The target is a DUF6958 family protein from Jannaschia.

Target sequence: MTERIPCRTPANPEGGTSNIPAWKYDAFARAIRAALADGPMRQAEVKDAAAAHLTDEERAAMGSLGWHATTVRLEMEVRGDLRRLPGAPVRVALP

Starting binder sequence: SREELKKLKKKLKEYIKEAKDLYKEMKEAERKLKNSGGMDEDERKFLEGMYKEYMRQFEEAVKLIEEAKKAIAQ

In silico complex, binder last:
Amino acid sequence: MTERIPCRTPANPEGGTSNIPAWKYDAFARAIRAALADGPMRQAEVKDAAAAHLTDEERAAMGSLGWHATTVRLEMEVRGDLRRLPGAPVRVALP
Amino acid sequence: SREELKKLKKKLKEYIKEAKDLYKEMKEAERKLKNSGGMDEDERKFLEGMYKEYMRQFEEAVKLIEEAKKAIAQ
Repeated sequence: MTERIPCRTPANPEGGTSNIPAWKYDAFARAIRAALADGPMRQAEVKDAAAAHLTDEERAAMGSLGWHATTVRLEMEVRGDLRRLPGAPVRVALP
Repeated sequence: SREELKKLKKKLKEYIKEAKDLYKEMKEAERKLKNSGGMDEDERKFLEGMYKEYMRQFEEAVKLIEEAKKAIAQ
């Protein structure tokens, strides 16, 4: 059975969710961690940097890369698996 | 000093670019909300959360722009 992950937003964690297949969450969470392994980066750069860490098969099956990158990043922030640094430009980092 | 002013002007340029990028993301989320016919309510609320994320980030960037402009003027 294909499991789905409800993805929340930090701004409204008790609100609605985007429910995505677990494999998509797992793939992008891994890719985002890989992209941030060498330190913080600008929030705007995460999509392209993380996509480079997906396999060819994962990219081909993902659908919208931008949507899934943002959706997973926001749920990672809710979970505490990613933190947003203060100030601008907005940067994110591993905890 | 001259170096401090150079740093402030560089930060101002970075803040303006950041604000423009955030504004684009905020408006895209707003557009999706306006075109959300047929979207279930849970997913619509998720988009509202996303819009709020970008709106707050945009407002903070604008605040930093104003502070930098003020500091440069001094």

All structures and binding effects described here were predicted by computer, not measured in a laboratory.

The first mutant carried K17W, replacing a lysine on the binder's first helix that sat near a like charge, the target's R42. It was a poorer predicted binder than the starting design and was dropped. The model could not place it on the target with confidence. Tryptophan removes the charge repulsion, but may be too bulky for this spot.

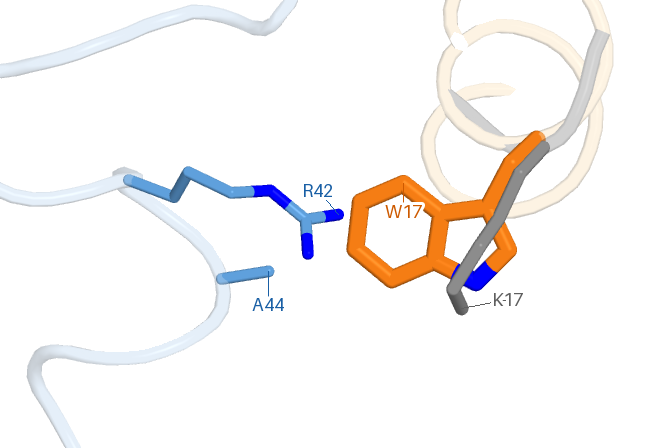
K17W overlaid on the earlier pose near target R42 and A44, with the old side chain gray, the new one orange and target residues blue. Dashes in these pictures mark polar contacts in a single prediction; some don't hold up in repeat predictions, and the text doesn't count them.

One turn along the helix, D21Y replaced an aspartate that formed a salt bridge with target R42. This mutant was far more likely to bind, by the model, and became the best design so far. The tyrosine packed against target Q43 and A44 and hydrogen-bonded to T70 and R73, while the binder's E14 took over pairing with R42. Tyrosine probably suits this site because its ring covers surface while its hydroxyl reaches polar partners beyond an aspartate's range.

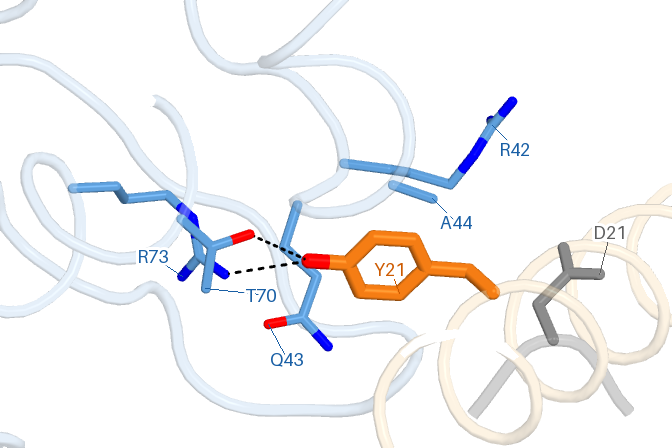
D21Y with target R42, Q43, A44, T70 and R73.

On the second helix, the binder's D42 lay against target G16 and hydrogen-bonded to T17. Changing it to the amide, D42N, gave a much poorer predicted binder, which was discarded. Asparagine kept those contacts, though the binder's F46 lost a backbone hydrogen bond to target G15. That hints at a disturbed fit against the loop, but hardly explains so large a drop.

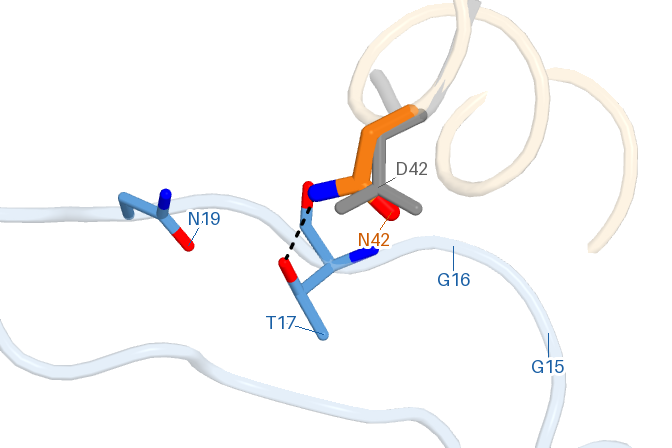
D42N beside target G15, G16, T17 and N19.

The next mutant changed the same aspartate with D42S and added F46Y, at a phenylalanine nestled among target R8, T9, G16, T17, S18 and W67. The pair made a better predicted binder, and both were carried forward. Serine kept the hydrogen bonds to T17 and added one between the backbones, tyrosine retained the ring's contacts, and the binder's E28 now met target W67. A smaller residue at 42 may let the backbones approach, although neither substitution was tested alone.

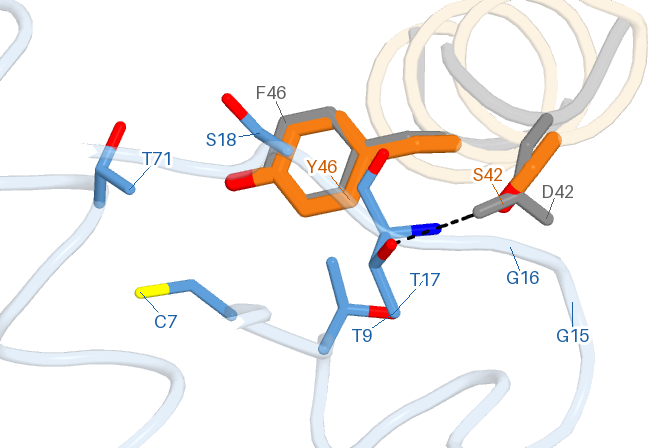
D42S and F46Y among target C7, T9, G15, G16, T17, S18 and T71.

E43F put an aromatic ring in place of a binder glutamate that only grazed target T17. By the model, this mutant was far less likely to bind than the best design so far. The ring did reach target S18 and W67, but on the first helix Y15 lost contact with target P89 and E18 lost its hydrogen bond to target Q43. Extra bulk at one end of the interface may have pried at the other.

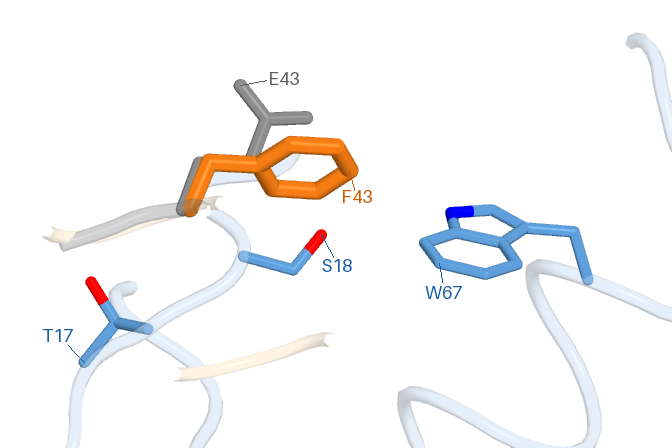
E43F with target T17, S18 and W67.

Y23R changed a binder residue with no lasting target contact, and Y46F, made alongside it, restored phenylalanine at the site by target T9 and W67. Predicted binding was about the same, so neither was kept. The arginine found no partner, while phenylalanine held all of tyrosine's contacts and also touched target C7. The ring at 46 seems to matter more than its hydroxyl.

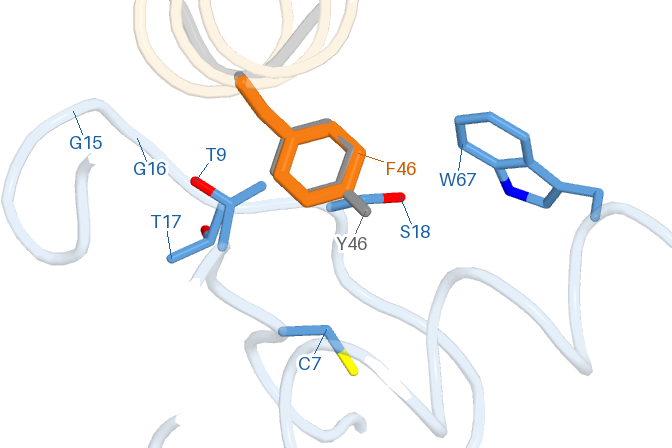
Y46F among target C7, T9, G15, G16, T17, S18 and W67.

E28S shortened the first-helix glutamate resting on target W67. The mutant was about as likely to bind, by the model, and the glutamate stayed. Serine made no persistent contact with the target, suggesting that this touch on W67 was worth little.

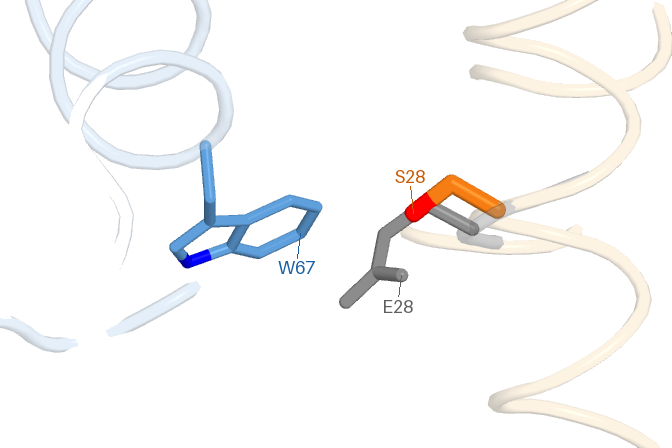
E28S near target W67.

Next came E25L together with Y46T. The binder's E25 had packed against and hydrogen-bonded to target T70, and Y46 had lain between the target's loop and W67. The result was a far poorer predicted binder, with no reliable placement on the target. Leucine cannot make the glutamate's hydrogen bond, and threonine cannot fill a ring's space, so either or both could be responsible.

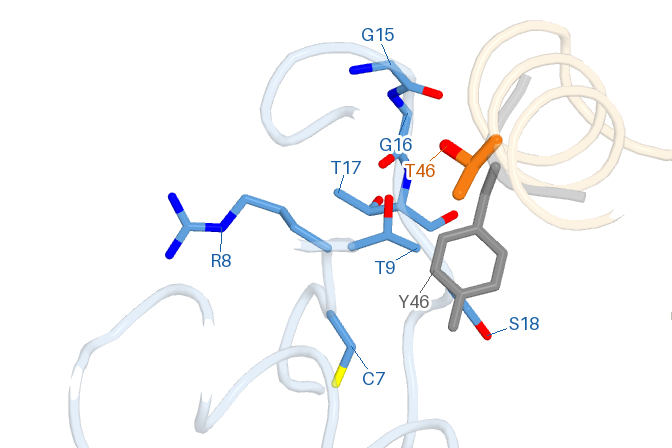
Y46T overlaid on the earlier pose, with target C7, R8, T9 and G15 through S18.

E14R reversed the charge of the binder glutamate that leaned on target R42 and formed a salt bridge with it. The model rated this mutant much less likely to bind. The new arginine had no stable target contact, and the binder's E18 came away from target Q43. Swapping attraction for repulsion probably loosened this end of the helix.

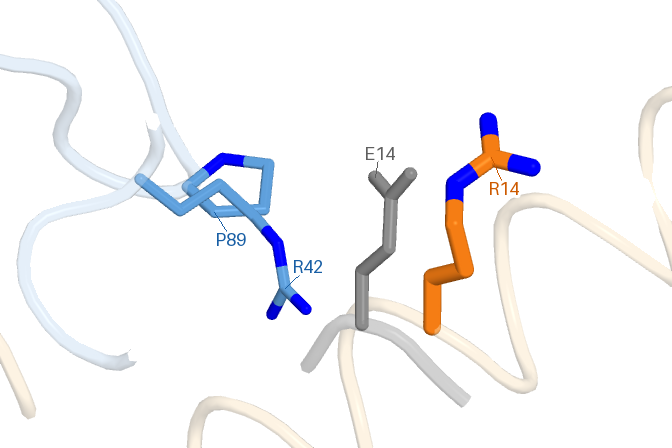
E14R near target R42 and P89.

K17L returned to the binder lysine near target R42, paired with M50Q at a second-helix methionine touching target W67. Together they gave neither a better nor a poorer predicted binder and were left behind. Leucine just brushed target R42 and A44, and glutamine lay against T9 instead of W67. Both positions appear to have some latitude, unless a gain at one masked a loss at the other.

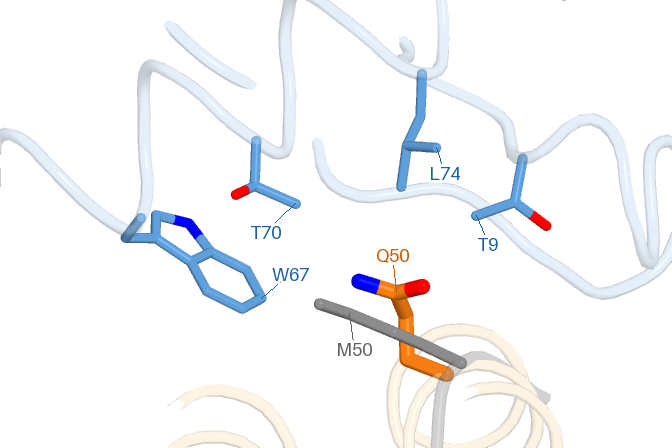
M50Q with target T9, W67, T70 and L74.

V62M altered a second-helix valine that had no regular contact with the target. The predicted chance of binding was essentially unchanged, and valine remained. Methionine did not engage the target either, as might be expected away from the interface.

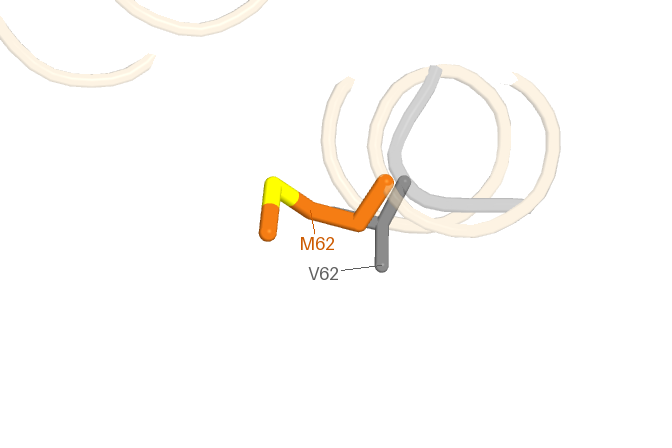
V62M, with no target residue close enough to draw.

The binder's E18 hydrogen-bonded to target Q43 and packed against Q43 and P89. E18Q, which keeps the shape but removes the charge, was a much poorer predicted binder. Glutamine touched target P89 and V90 but not Q43, and the binder's Y21 and E25 both lost their hydrogen bonds to target T70. The carboxylate, a strong hydrogen-bond acceptor, may hold the whole helix in position.

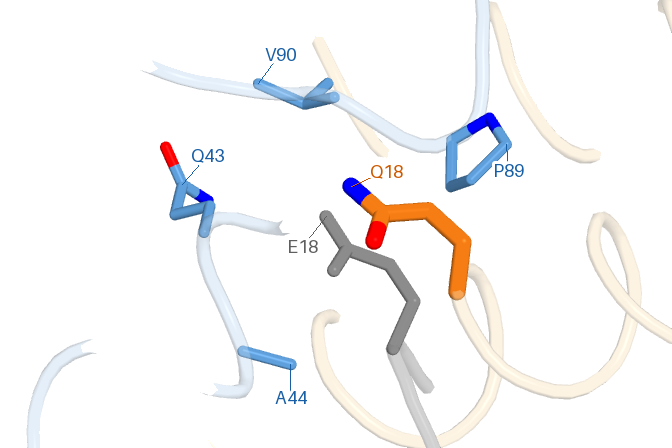
E18Q with target Q43, A44, P89 and V90.

Y46H tried a smaller, more polar ring at the binder site by target T9 and W67, while Q57Y replaced a second-helix glutamine hydrogen-bonded to target Q43. This mutant was less likely to bind, by the model, and it sat differently on the target. Histidine hydrogen-bonded to the backbone of target C7 but lost T9, G15 and G16. The new tyrosine packed on target Q43 and V90 and hydrogen-bonded to R73 and R84. Those gains apparently did not make up for the altered fit, which either substitution could have caused.

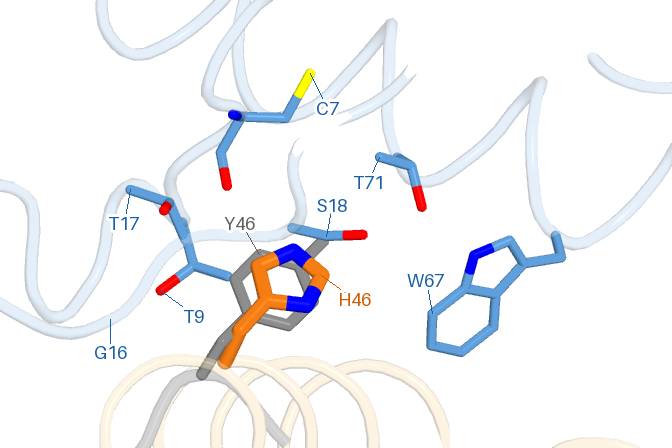
Y46H among target C7, T9, G16, T17, S18, W67 and T71.

E14I and Y15M changed two binder neighbors, the glutamate paired with target R42 and the tyrosine resting on target P89. A far poorer predicted binder resulted. Isoleucine touched both R42 and P89 but could form no salt bridge, and methionine made no lasting contact. The lost charge pair would fit the E14R result, though losing the ring may also have hurt.

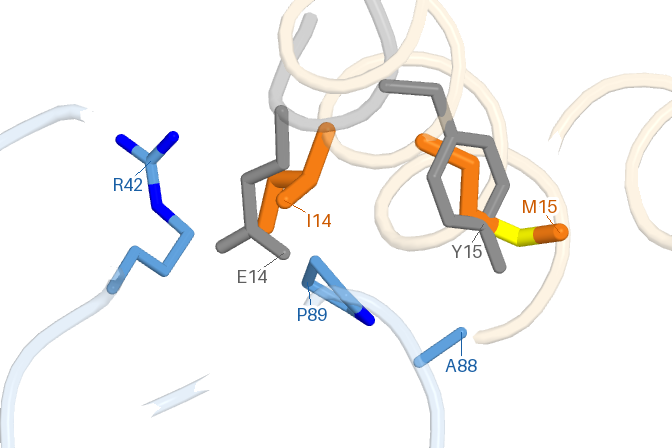
E14I and Y15M near target R42, A88 and P89.

E18S put a short side chain in place of the binder glutamate that contacted target Q43 and P89. By the model, it was far less likely to bind. Serine scarcely reached P89, and the hydrogen bond from binder Y21 to target T70 vanished again. Taken with E18Q, this suggests that the position needs both length and negative charge.

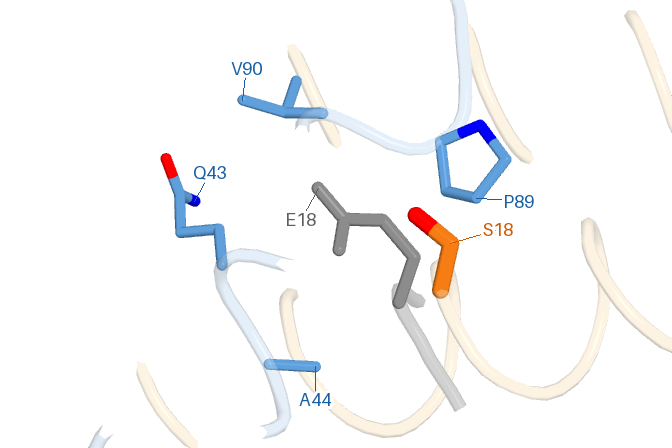
E18S with target Q43, A44, P89 and V90.

L22T replaced a first-helix leucine that only skimmed target Q43. It was a better predicted binder and became the best design so far. Threonine was just as peripheral, but the binder's E18 gained a hydrogen bond to the backbone of target V90, and M50 gained contact with target T9 and L74, while binder S42 lost one bond to T17. The benefit was probably indirect, with a smaller side chain letting the helices settle against the target.

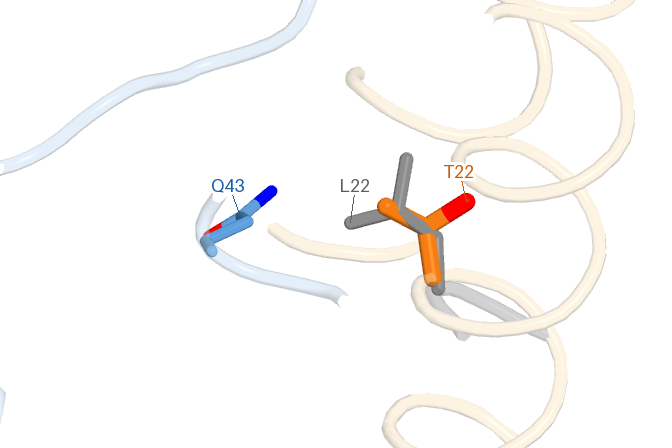
L22T beside target Q43.

K45P introduced proline at a second-helix lysine in faint contact with target G15 and G16. The mutant was about equally likely to bind, by the model, and was not adopted. Proline rested on G15, and the binder's S42 traded one hydrogen bond to target T17 for another. Proline often disrupts helices, but may be tolerated this near the start of one.

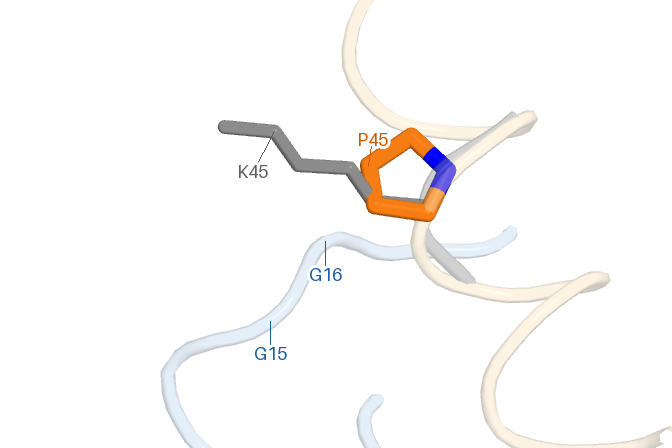
K45P beside target G15 and G16.

The best design overall carried D21Y, L22T, D42S and F46Y. It was a far better predicted binder than the starting design, with a confidently modelled interface.

Final binder sequence: SREELKKLKKKLKEYIKEAKYTYKEMKEAERKLKNSGGMDESERKYLEGMYKEYMRQFEEAVKLIEEAKKAIAQ

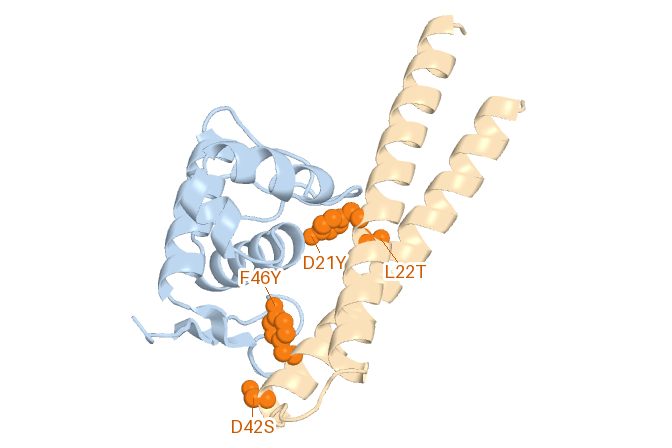
The final complex, with the target pale blue, the binder pale orange and the side chains that differ from the start as orange spheres.

On the binder's first helix, the predictions favor tyrosine at 21, reaching across target Q43 and A44 to T70 and R73, and glutamates at 14 and 18, facing target R42 and Q43. Threonine is preferred to leucine at 22. Binder Y15 on target P89 and E25 on target T70 are worth keeping, though each was changed only as part of a pair.

On the second helix, they favor serine at 42 against target T17, together with tyrosine or phenylalanine at 46 between the target's loop and W67. Binder positions 23, 28, 45, 50 and 62 look more forgiving.

The predictions argue against removing either negative charge at binder positions 14 and 18, and against tryptophan at 17, asparagine at 42 and phenylalanine at 43. Smaller, polar residues at 46 are also suspect, although both were tried alongside another substitution. A new contact was no guarantee of better predicted binding when it came at the expense of contacts elsewhere.